Side-chain swaps in a nanobody against a Methylocystis cupin protein

The target was a Cupin 2 conserved barrel domain-containing protein from Methylocystis. Its site combined strands bearing aromatic and aliphatic side chains with loops rich in acidic and polar residues.

Target sequence: MPRRQNRRSDRFVDRERLLAAMGGCRETIAREQARMEISGPLYFSSSTVLAAIDGLALMLTGRRDYFHLTGHGVHEGNAVEGRKPMLATRNLFANVPERLIDEEITILVEFPGARIERIVSTGQASQPGFWCDQEQAEWVVLLRGSAGLLFEGEAAPRSLRPGDYVEIPAHARHRVEWTDANEATVWLAVHVGGKAG

The binder was a 121-residue nanobody (VHH), with this starting sequence: EVKLVESGGGLVQPGGSLRLSCAASGRSISGLSNGWYRQTPGKQRDLVAGIKSGGRAAYGDSVKGRFTISRDNTKNTVYLQMNSLKPEDTAVYYCAAGDRDSRLQFEFEYWGQGTQVTVSS

Computed backbone of the complex, before any changes:
């Protein structure tokens, strides 16, 4: 009495779900490798996992570099019109965690002179008595949740709601007084310039 | 594990400058957050400056634009440039590093031995 389900077929694989899970895992491992000893066993093992994910990406999409070349998929051949498959549409509200010990910061894209990040807060606030003072100007919009943003010299925090945006000039001292305790707060932050600004 | 060794402390007159260095070993600092604390006798350590793995810095009220934290990942070293020093800046300064890379808060797991800074005429 063979019990094999003869419904096995690659056409039944949820490729979109599988690629999403692989991409999340790959991103986390790559980020954590920056903290690993380069010749250590953890670095080696995690590199093997990254290679396996890229091998599976080749099987699913035809491209081993599916997860590598977002935004910078230029090959050495500068004449480059032979285009790779289109990059997938992404959503800032996908995979928003509901509870975090620390904020989650994801670099969405990086250009020369600018960086765009998604920030997710779940009630975190700036350390008491501590003010951010950064060389890069920052443009930030709150997309979900709420927050209180305090600039040095202002009497009260600015209460931010979804759609509110603020430009924070370089070296403007500020702190996050609070973020919504009941729902995730999603920010989009753009950092520009530096000493050149 | 990360070992941190501070240097560059000493005696300086009010209005002077010092640059503290913190040499890290055991791991690259490029994935860590870093900070400088100071402690006067009988008081708790105060966070003076912090820098995230991505380079975003933050400073305590008491140093108000006089101090700059920076780091050089190729030398695996964290710096604190201290300008316009005041007698109130007299303290033991500790370098710290941590695995958590939070935008709003600093938590550190690794600590140096400290270096004395004395500001007096």

All structures and binding effects here were inferred by computation, and none was observed experimentally. Residues were numbered sequentially along each chain, without an antibody numbering scheme.

In the starting model, the binder's CDR2 loop and nearby framework lay along target Gly129 to Asp133, while CDR3 reached target Asp102, Glu103 and the loop around Gln127. Each design was made from, and compared with, the best one so far, called the template.

Design 1. Swapped into the starting sequence, asparagine 34 to leucine and glycine 54 to threonine boosted predicted binding. Position 34, in CDR1, had no lasting target contact either way. In CDR2, Gly54 had grazed target Arg115, and Thr54 also brushed Glu117 and Ala196. Elsewhere, binder Leu104 gained contact with target Ser126, while binder Phe106 lost contact with target Phe130. These small changes did not clearly explain the gain. Both swaps entered the template.

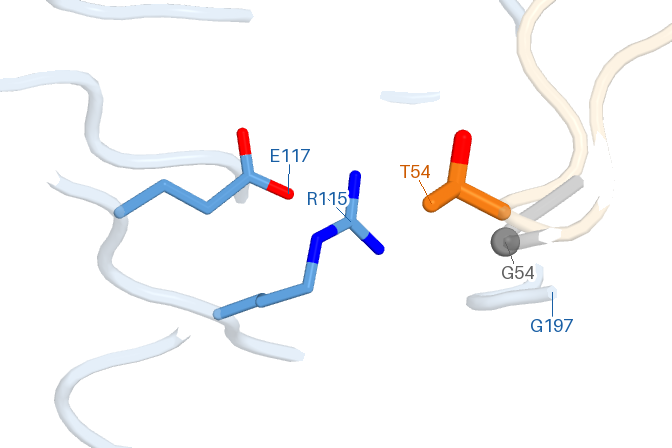
Glycine 54 to threonine near target Arg115 and Glu117, with the old side chain gray, the new one orange and target residues blue. In every panel, a dashed line is a polar contact in that particular model; a bond that most other predictions lack is treated as absent in the text.

Design 2. For threonine 54 to glutamate with leucine 104 to tyrosine, the computed verdict was an impaired binder. Glu54 put a negative charge close to target Glu117. In CDR3, Tyr104 kept the backbone hydrogen bond to target Gln127 and reached Cys132, but lost leucine's contacts with Glu103, Gln124 and Ala125. Charge repulsion, a poorly fitting ring or both could have been responsible. The template stood.

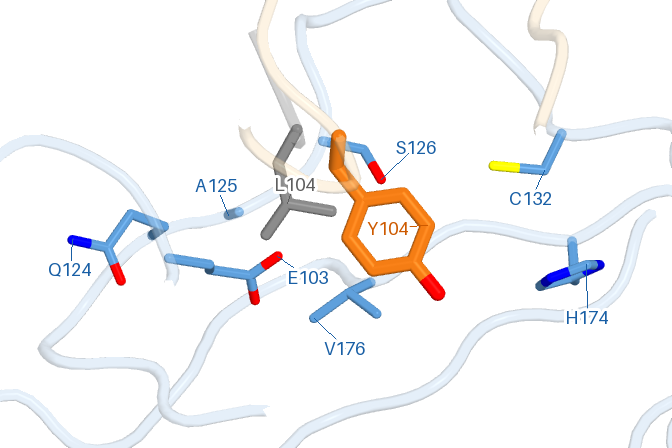
Leucine 104 to tyrosine among target Glu103, Gln124, Ala125, Ser126, Cys132 and Val176.

Design 3. When the binder carried tyrosine 59 to arginine and arginine 103 to lysine, its predicted affinity fell sharply. Tyr59 had paired its backbone with target Trp131 and rested against Asp133. Arg103 had formed a salt bridge with target Glu103 while lying across Ile105 and Ile119. Lysine kept the charge but lacked arginine's reach and flat guanidinium group. The variant could not be placed reliably, so its contacts were unknown, and neither swap was kept.

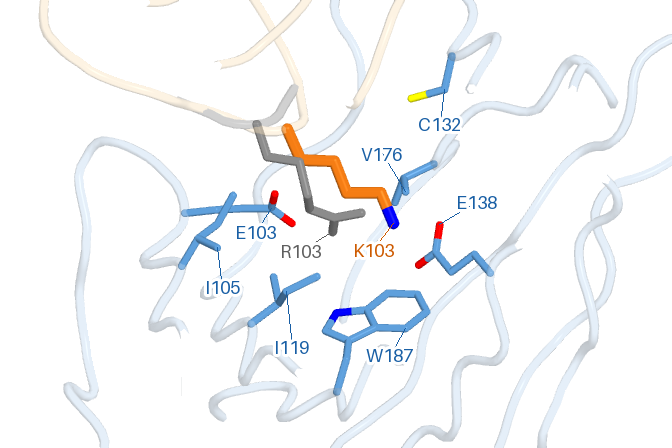
Arginine 103 to lysine, with target Glu103, Ile105 and Ile119.

Design 4. Arginine 56 to tyrosine with serine 102 to aspartate seemed to hurt modelled binding badly. Arg56, though near the like-charged target Arg115, had made a salt bridge to Glu117 and a hydrogen bond to His191. Tyr56 instead lay against target Gln134 and His191. The binder's new Asp102 hydrogen-bonded to the backbone of target Glu103, but brought its charge close to both that residue and target Asp102. Repulsion was a plausible cost, although the paired swaps could not be separated. Both were dropped.

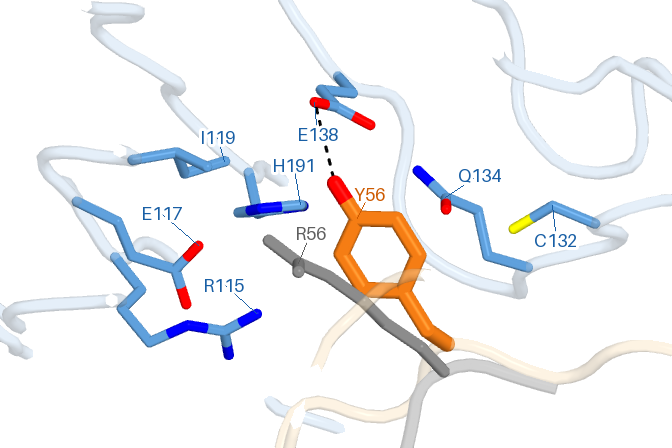
Arginine 56 to tyrosine beside target Arg115, Glu117, Gln134 and His191.

Design 5. With alanine 58 to isoleucine and leucine 104 to tyrosine, the predicted grip was looser than before. Ile58 pressed on target Phe130, which alanine had only skimmed, while Tyr104 lost the backbone bond to target Gln127 and much of leucine's packing. The binder shifted, and its Gln105 and Phe106 lost their hydrogen bonds to target Ala125 and Gln127. The added bulk may have pushed CDR3 out of register. The template was unchanged.

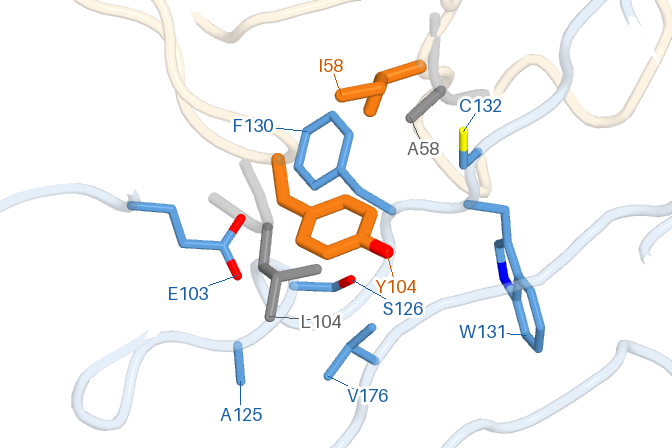
Leucine 104 to tyrosine and alanine 58 to isoleucine, with target Ser126, Phe130 and Val176.

Design 6. Predicted affinity for arginine 103 to phenylalanine with phenylalanine 106 to tyrosine went down steeply. No dependable model of the complex emerged. Phenylalanine could not have replaced the salt bridge from binder Arg103 to target Glu103, whereas position 106 had bonded to target Gln127 through its backbone, as tyrosine in principle still could. That made position 103 the likelier cause, without isolating it. Neither swap went forward.

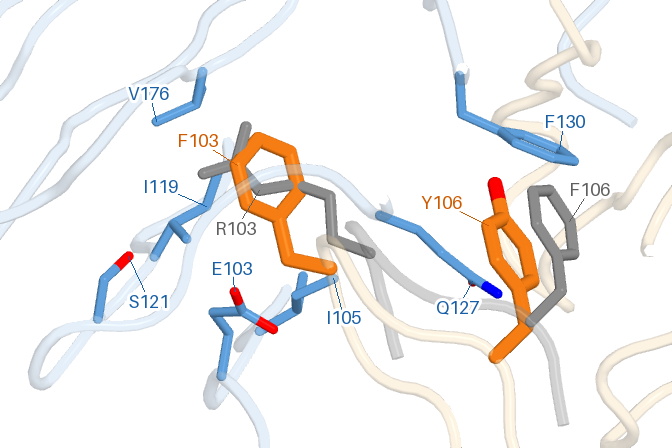
Arginine 103 to phenylalanine and phenylalanine 106 to tyrosine, with target Glu103, Ile105, Gln127 and Phe130.

Design 7. Swapped into the template, serine 53 to glycine and tyrosine 59 to leucine greatly impaired predicted binding. Ser53 had made no regular target contact, while Tyr59 had sat against target Trp131 and Asp133. The variant's position on the target was uncertain. Losing the aromatic ring, or loosening CDR2 with glycine, might have disturbed the backbone pairing there. Both swaps were set aside.

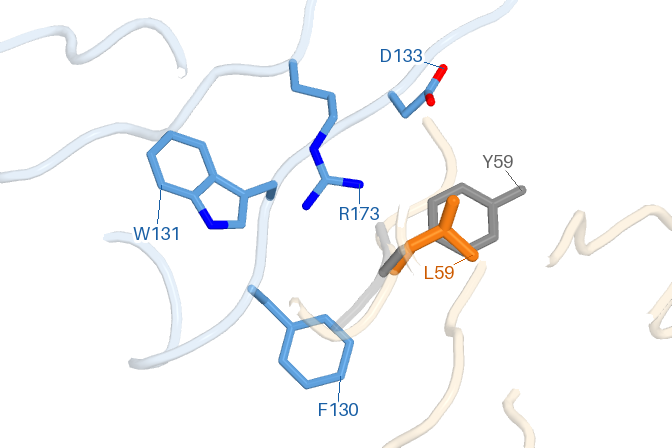
Tyrosine 59 to leucine, overlaid on the template's pose, near target Phe130, Trp131, Asp133 and Arg173.

Design 8. For lysine 52 to threonine with serine 102 to histidine, the computed verdict was an improved binder. Position 52 had no persistent target contact before or after, and His102 lay against target Asp102 as serine had. The gains appeared elsewhere: the backbone of binder Thr54 bonded to target Arg115, and binder Asp61 and Phe106 settled against target Gly129 and Phe130, respectively. This suggested an indirect effect on how the loops sat. The design became the template.

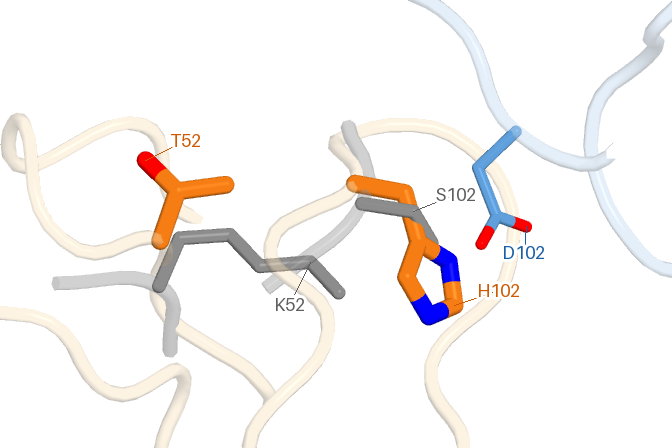
Serine 102 to histidine and lysine 52 to threonine, with target Asp102.

Design 9. When the binder carried arginine 56 to leucine and alanine 58 to glycine, its expected affinity fell. In this template, Arg56 had formed salt bridges with target Glu117 and Glu138 and a hydrogen bond with His191. Leu56, unable to make such polar contacts, met only target Gln134. Gly58 lost alanine's packing against target Phe130 and Cys132, and the binder moved on the site. Either loss could have mattered, and the template stood.

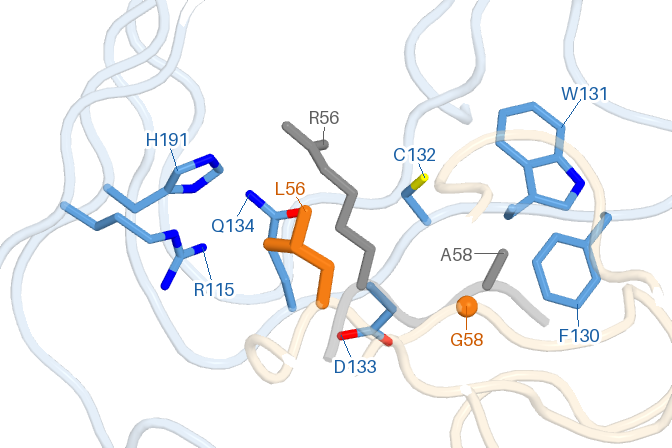
Arginine 56 to leucine and alanine 58 to glycine, with target Phe130, Cys132, Gln134 and His191.

Design 10. Arginine 56 to histidine with arginine 103 to glutamate seemed to hurt computed binding severely. The complex was too uncertain for new contacts to be read. Both arginines had paired with target glutamates, which a shorter, mostly neutral histidine and a negative glutamate were poorly suited to do. The reversed charge at binder position 103 may also have repelled target Glu103. Neither swap was retained.

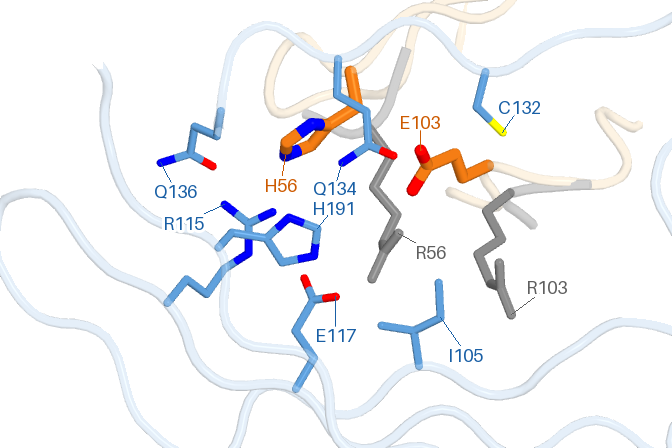
Arginine 56 to histidine and arginine 103 to glutamate, with target Ile105, Glu117 and His191.

Design 11. With leucine 104 to proline and phenylalanine 106 to leucine, the predicted grip was far looser than before. Both original residues had hydrogen-bonded to target Gln127 through their backbones, and Phe106 had also leaned on target Phe130. Proline, with its constrained backbone and no amide hydrogen, could have broken this arrangement, while leucine removed an aromatic ring. No trustworthy pose was available to check either idea. The template stayed.

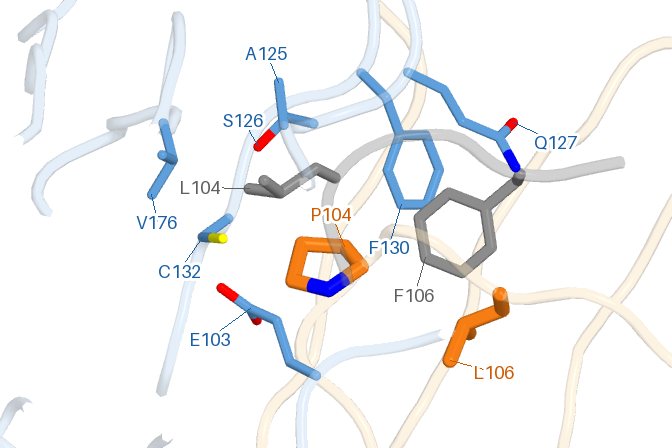
Leucine 104 to proline and phenylalanine 106 to leucine, with target Gln127, Phe130 and Val176.

Design 12. Predicted affinity for arginine 56 to tyrosine with histidine 102 to serine went up. Tyr56 gave up arginine's salt bridges but fitted against target Ile105, Glu117, Gln134 and His191, hydrogen-bonding to Glu117 and His191. Ser102 still touched target Asp102. Binder Arg100 gained packing on that aspartate, while binder Arg103 lost packing on target Glu103 but kept its salt bridge. The contrast with design 4 suggested that aspartate at binder position 102 had been the liability there, though position 52 also differed. Both swaps joined the template.

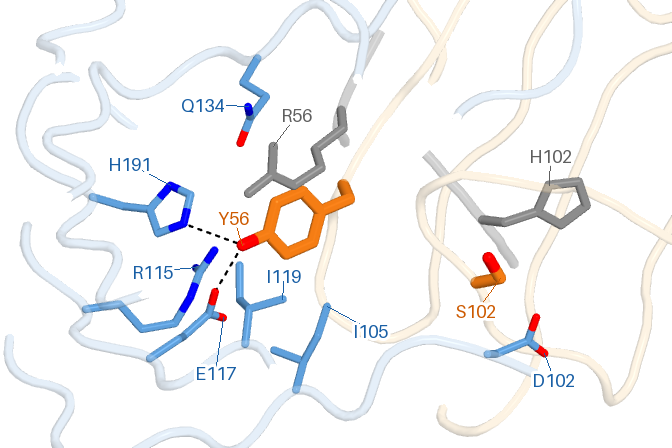
Arginine 56 to tyrosine and histidine 102 to serine, with target Asp102, Ile105, Glu117, Gln134 and His191.

Design 13. Swapped into the new template, alanine 58 to leucine and aspartate 99 to tyrosine impaired modelled binding. Leu58 kept contact with target Phe130 and added Trp131, and position 99 made no lasting contact in either form. The contacts did not explain the decline, although a larger residue at 58 had also accompanied a loss in design 5. Both swaps were dropped.

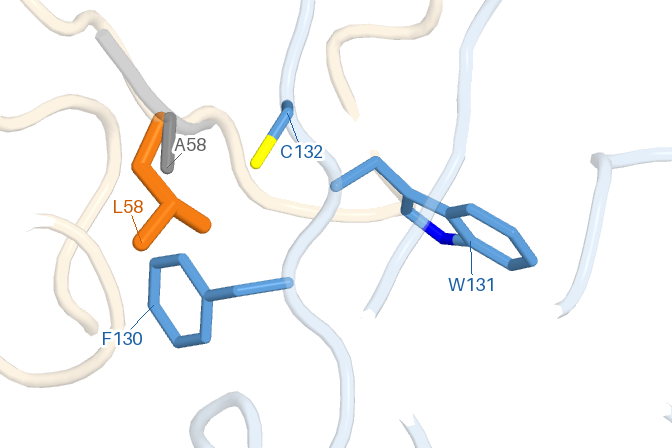
Alanine 58 to leucine beside target Phe130, Trp131 and Cys132.

Design 14. For aspartate 99 to glutamate with glutamate 107 to lysine, the computed verdict was a roughly equivalent binder. Neither CDR3 position engaged the target consistently before or after, which probably explained why a pair that included a charge reversal was tolerated. The existing template was kept.

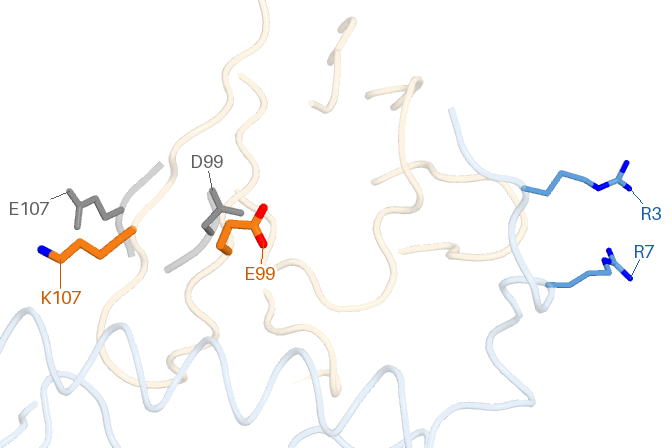
Aspartate 99 to glutamate and glutamate 107 to lysine, with target Arg3 and Arg7.

Design 15. When the binder carried aspartate 99 to arginine and arginine 100 to serine, its predicted affinity fell. Arg100 had rested on target Asp102 and formed a salt bridge with it, whereas Ser100 offered only a hydrogen bond. Arg99 found no stable partner on the target, so a positive charge one position earlier apparently did not substitute. The template stood.

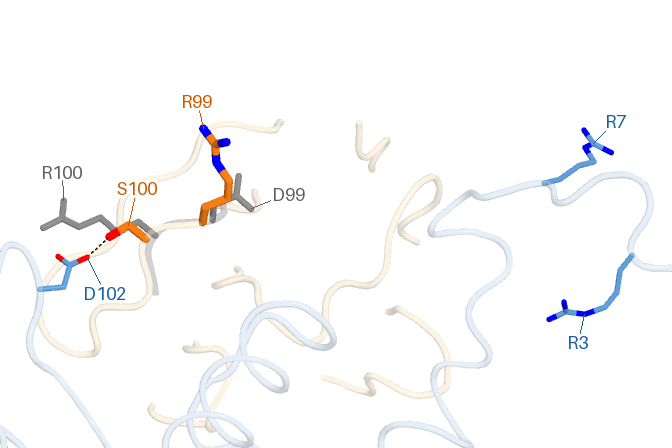
Arginine 100 to serine and aspartate 99 to arginine, with target Arg3, Arg7 and Asp102.

Design 16. Arginine 100 to glycine with glutamate 107 to aspartate seemed to hurt modelled binding. Gly100 lost the hold on target Asp102, while position 107 remained without a regular contact. Together with design 15, this pointed to the Arg100 salt bridge, though glycine might also have made the loop more mobile. Neither swap was kept.

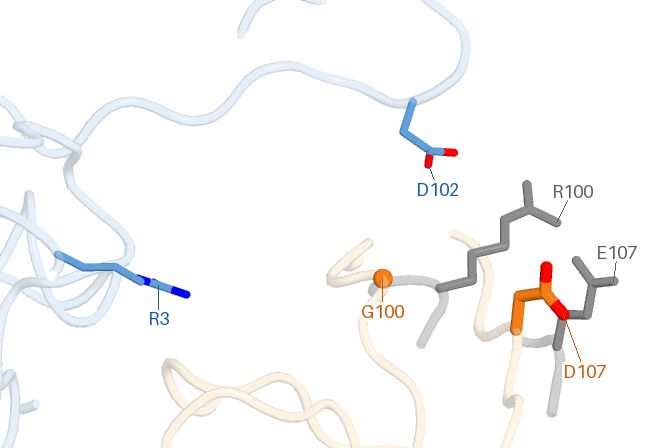
Arginine 100 to glycine and glutamate 107 to aspartate, with target Arg3 and Asp102.

Design 17. With tyrosine 56 to glutamine and glutamine 105 to methionine, the predicted grip was looser than before. Gln56 touched only target Gln134, losing the ring's wider packing and the hydrogen bonds to Glu117 and His191. Met105 stayed against target Gln127 but lacked the amide to bond with the backbone of Ala125. Both losses may have contributed, and the template was unchanged.

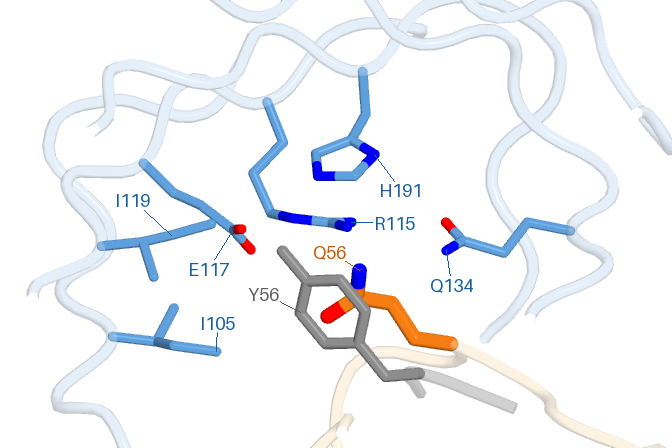
Tyrosine 56 to glutamine among target Ile105, Glu117, Gln134 and His191.

Design 12 was the best overall, with a confidently modelled interface and far better predicted binding than the start. It differed from the start by asparagine 34 to leucine, lysine 52 to threonine, glycine 54 to threonine and arginine 56 to tyrosine.

Final sequence: EVKLVESGGGLVQPGGSLRLSCAASGRSISGLSLGWYRQTPGKQRDLVAGITSTGYAAYGDSVKGRFTISRDNTKNTVYLQMNSLKPEDTAVYYCAAGDRDSRLQFEFEYWGQGTQVTVSS

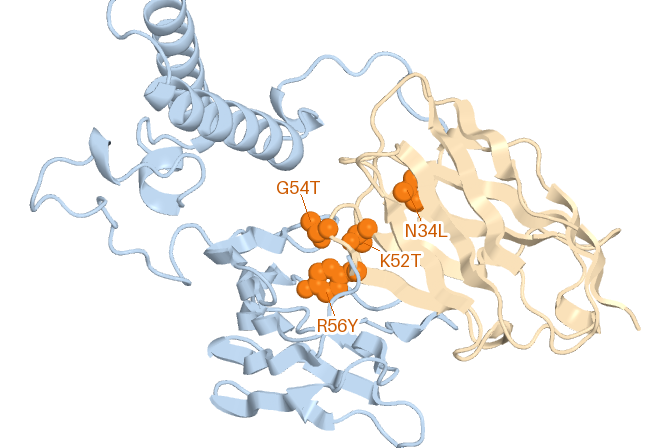
The whole final complex, with the target pale blue, the binder pale orange and side chains that differ from the start as orange spheres.

Because the swaps came in pairs, preferences at single positions remained inferences. Around CDR2, the predictions favored backbone pairing of binder Ala57, Tyr59 and Asp61 with target Asp133, Trp131 and Gly129. Binder Leu47 on target Phe130 and a salt bridge from binder Asp61 to target Arg173 accompanied it, though neither was varied. The favored side chains were a small alanine at 58, tyrosine at 59, and at 56 a tyrosine able both to pack and to hydrogen-bond with target Glu117 and His191.

In CDR3, the predictions favored arginines at 100 and 103 facing target Asp102 and Glu103, with serine or histidine at binder position 102. Along target Gln124 to Gln127, they favored an aliphatic leucine at binder position 104, a hydrogen-bonding glutamine at 105 and phenylalanine at 106. They weighed against designs that put acidic residues at binder positions 54, 102 or 103, replaced either of those arginines, enlarged or removed the side chain at 58, placed leucine, histidine or glutamine at 56, or put tyrosine or proline at 104.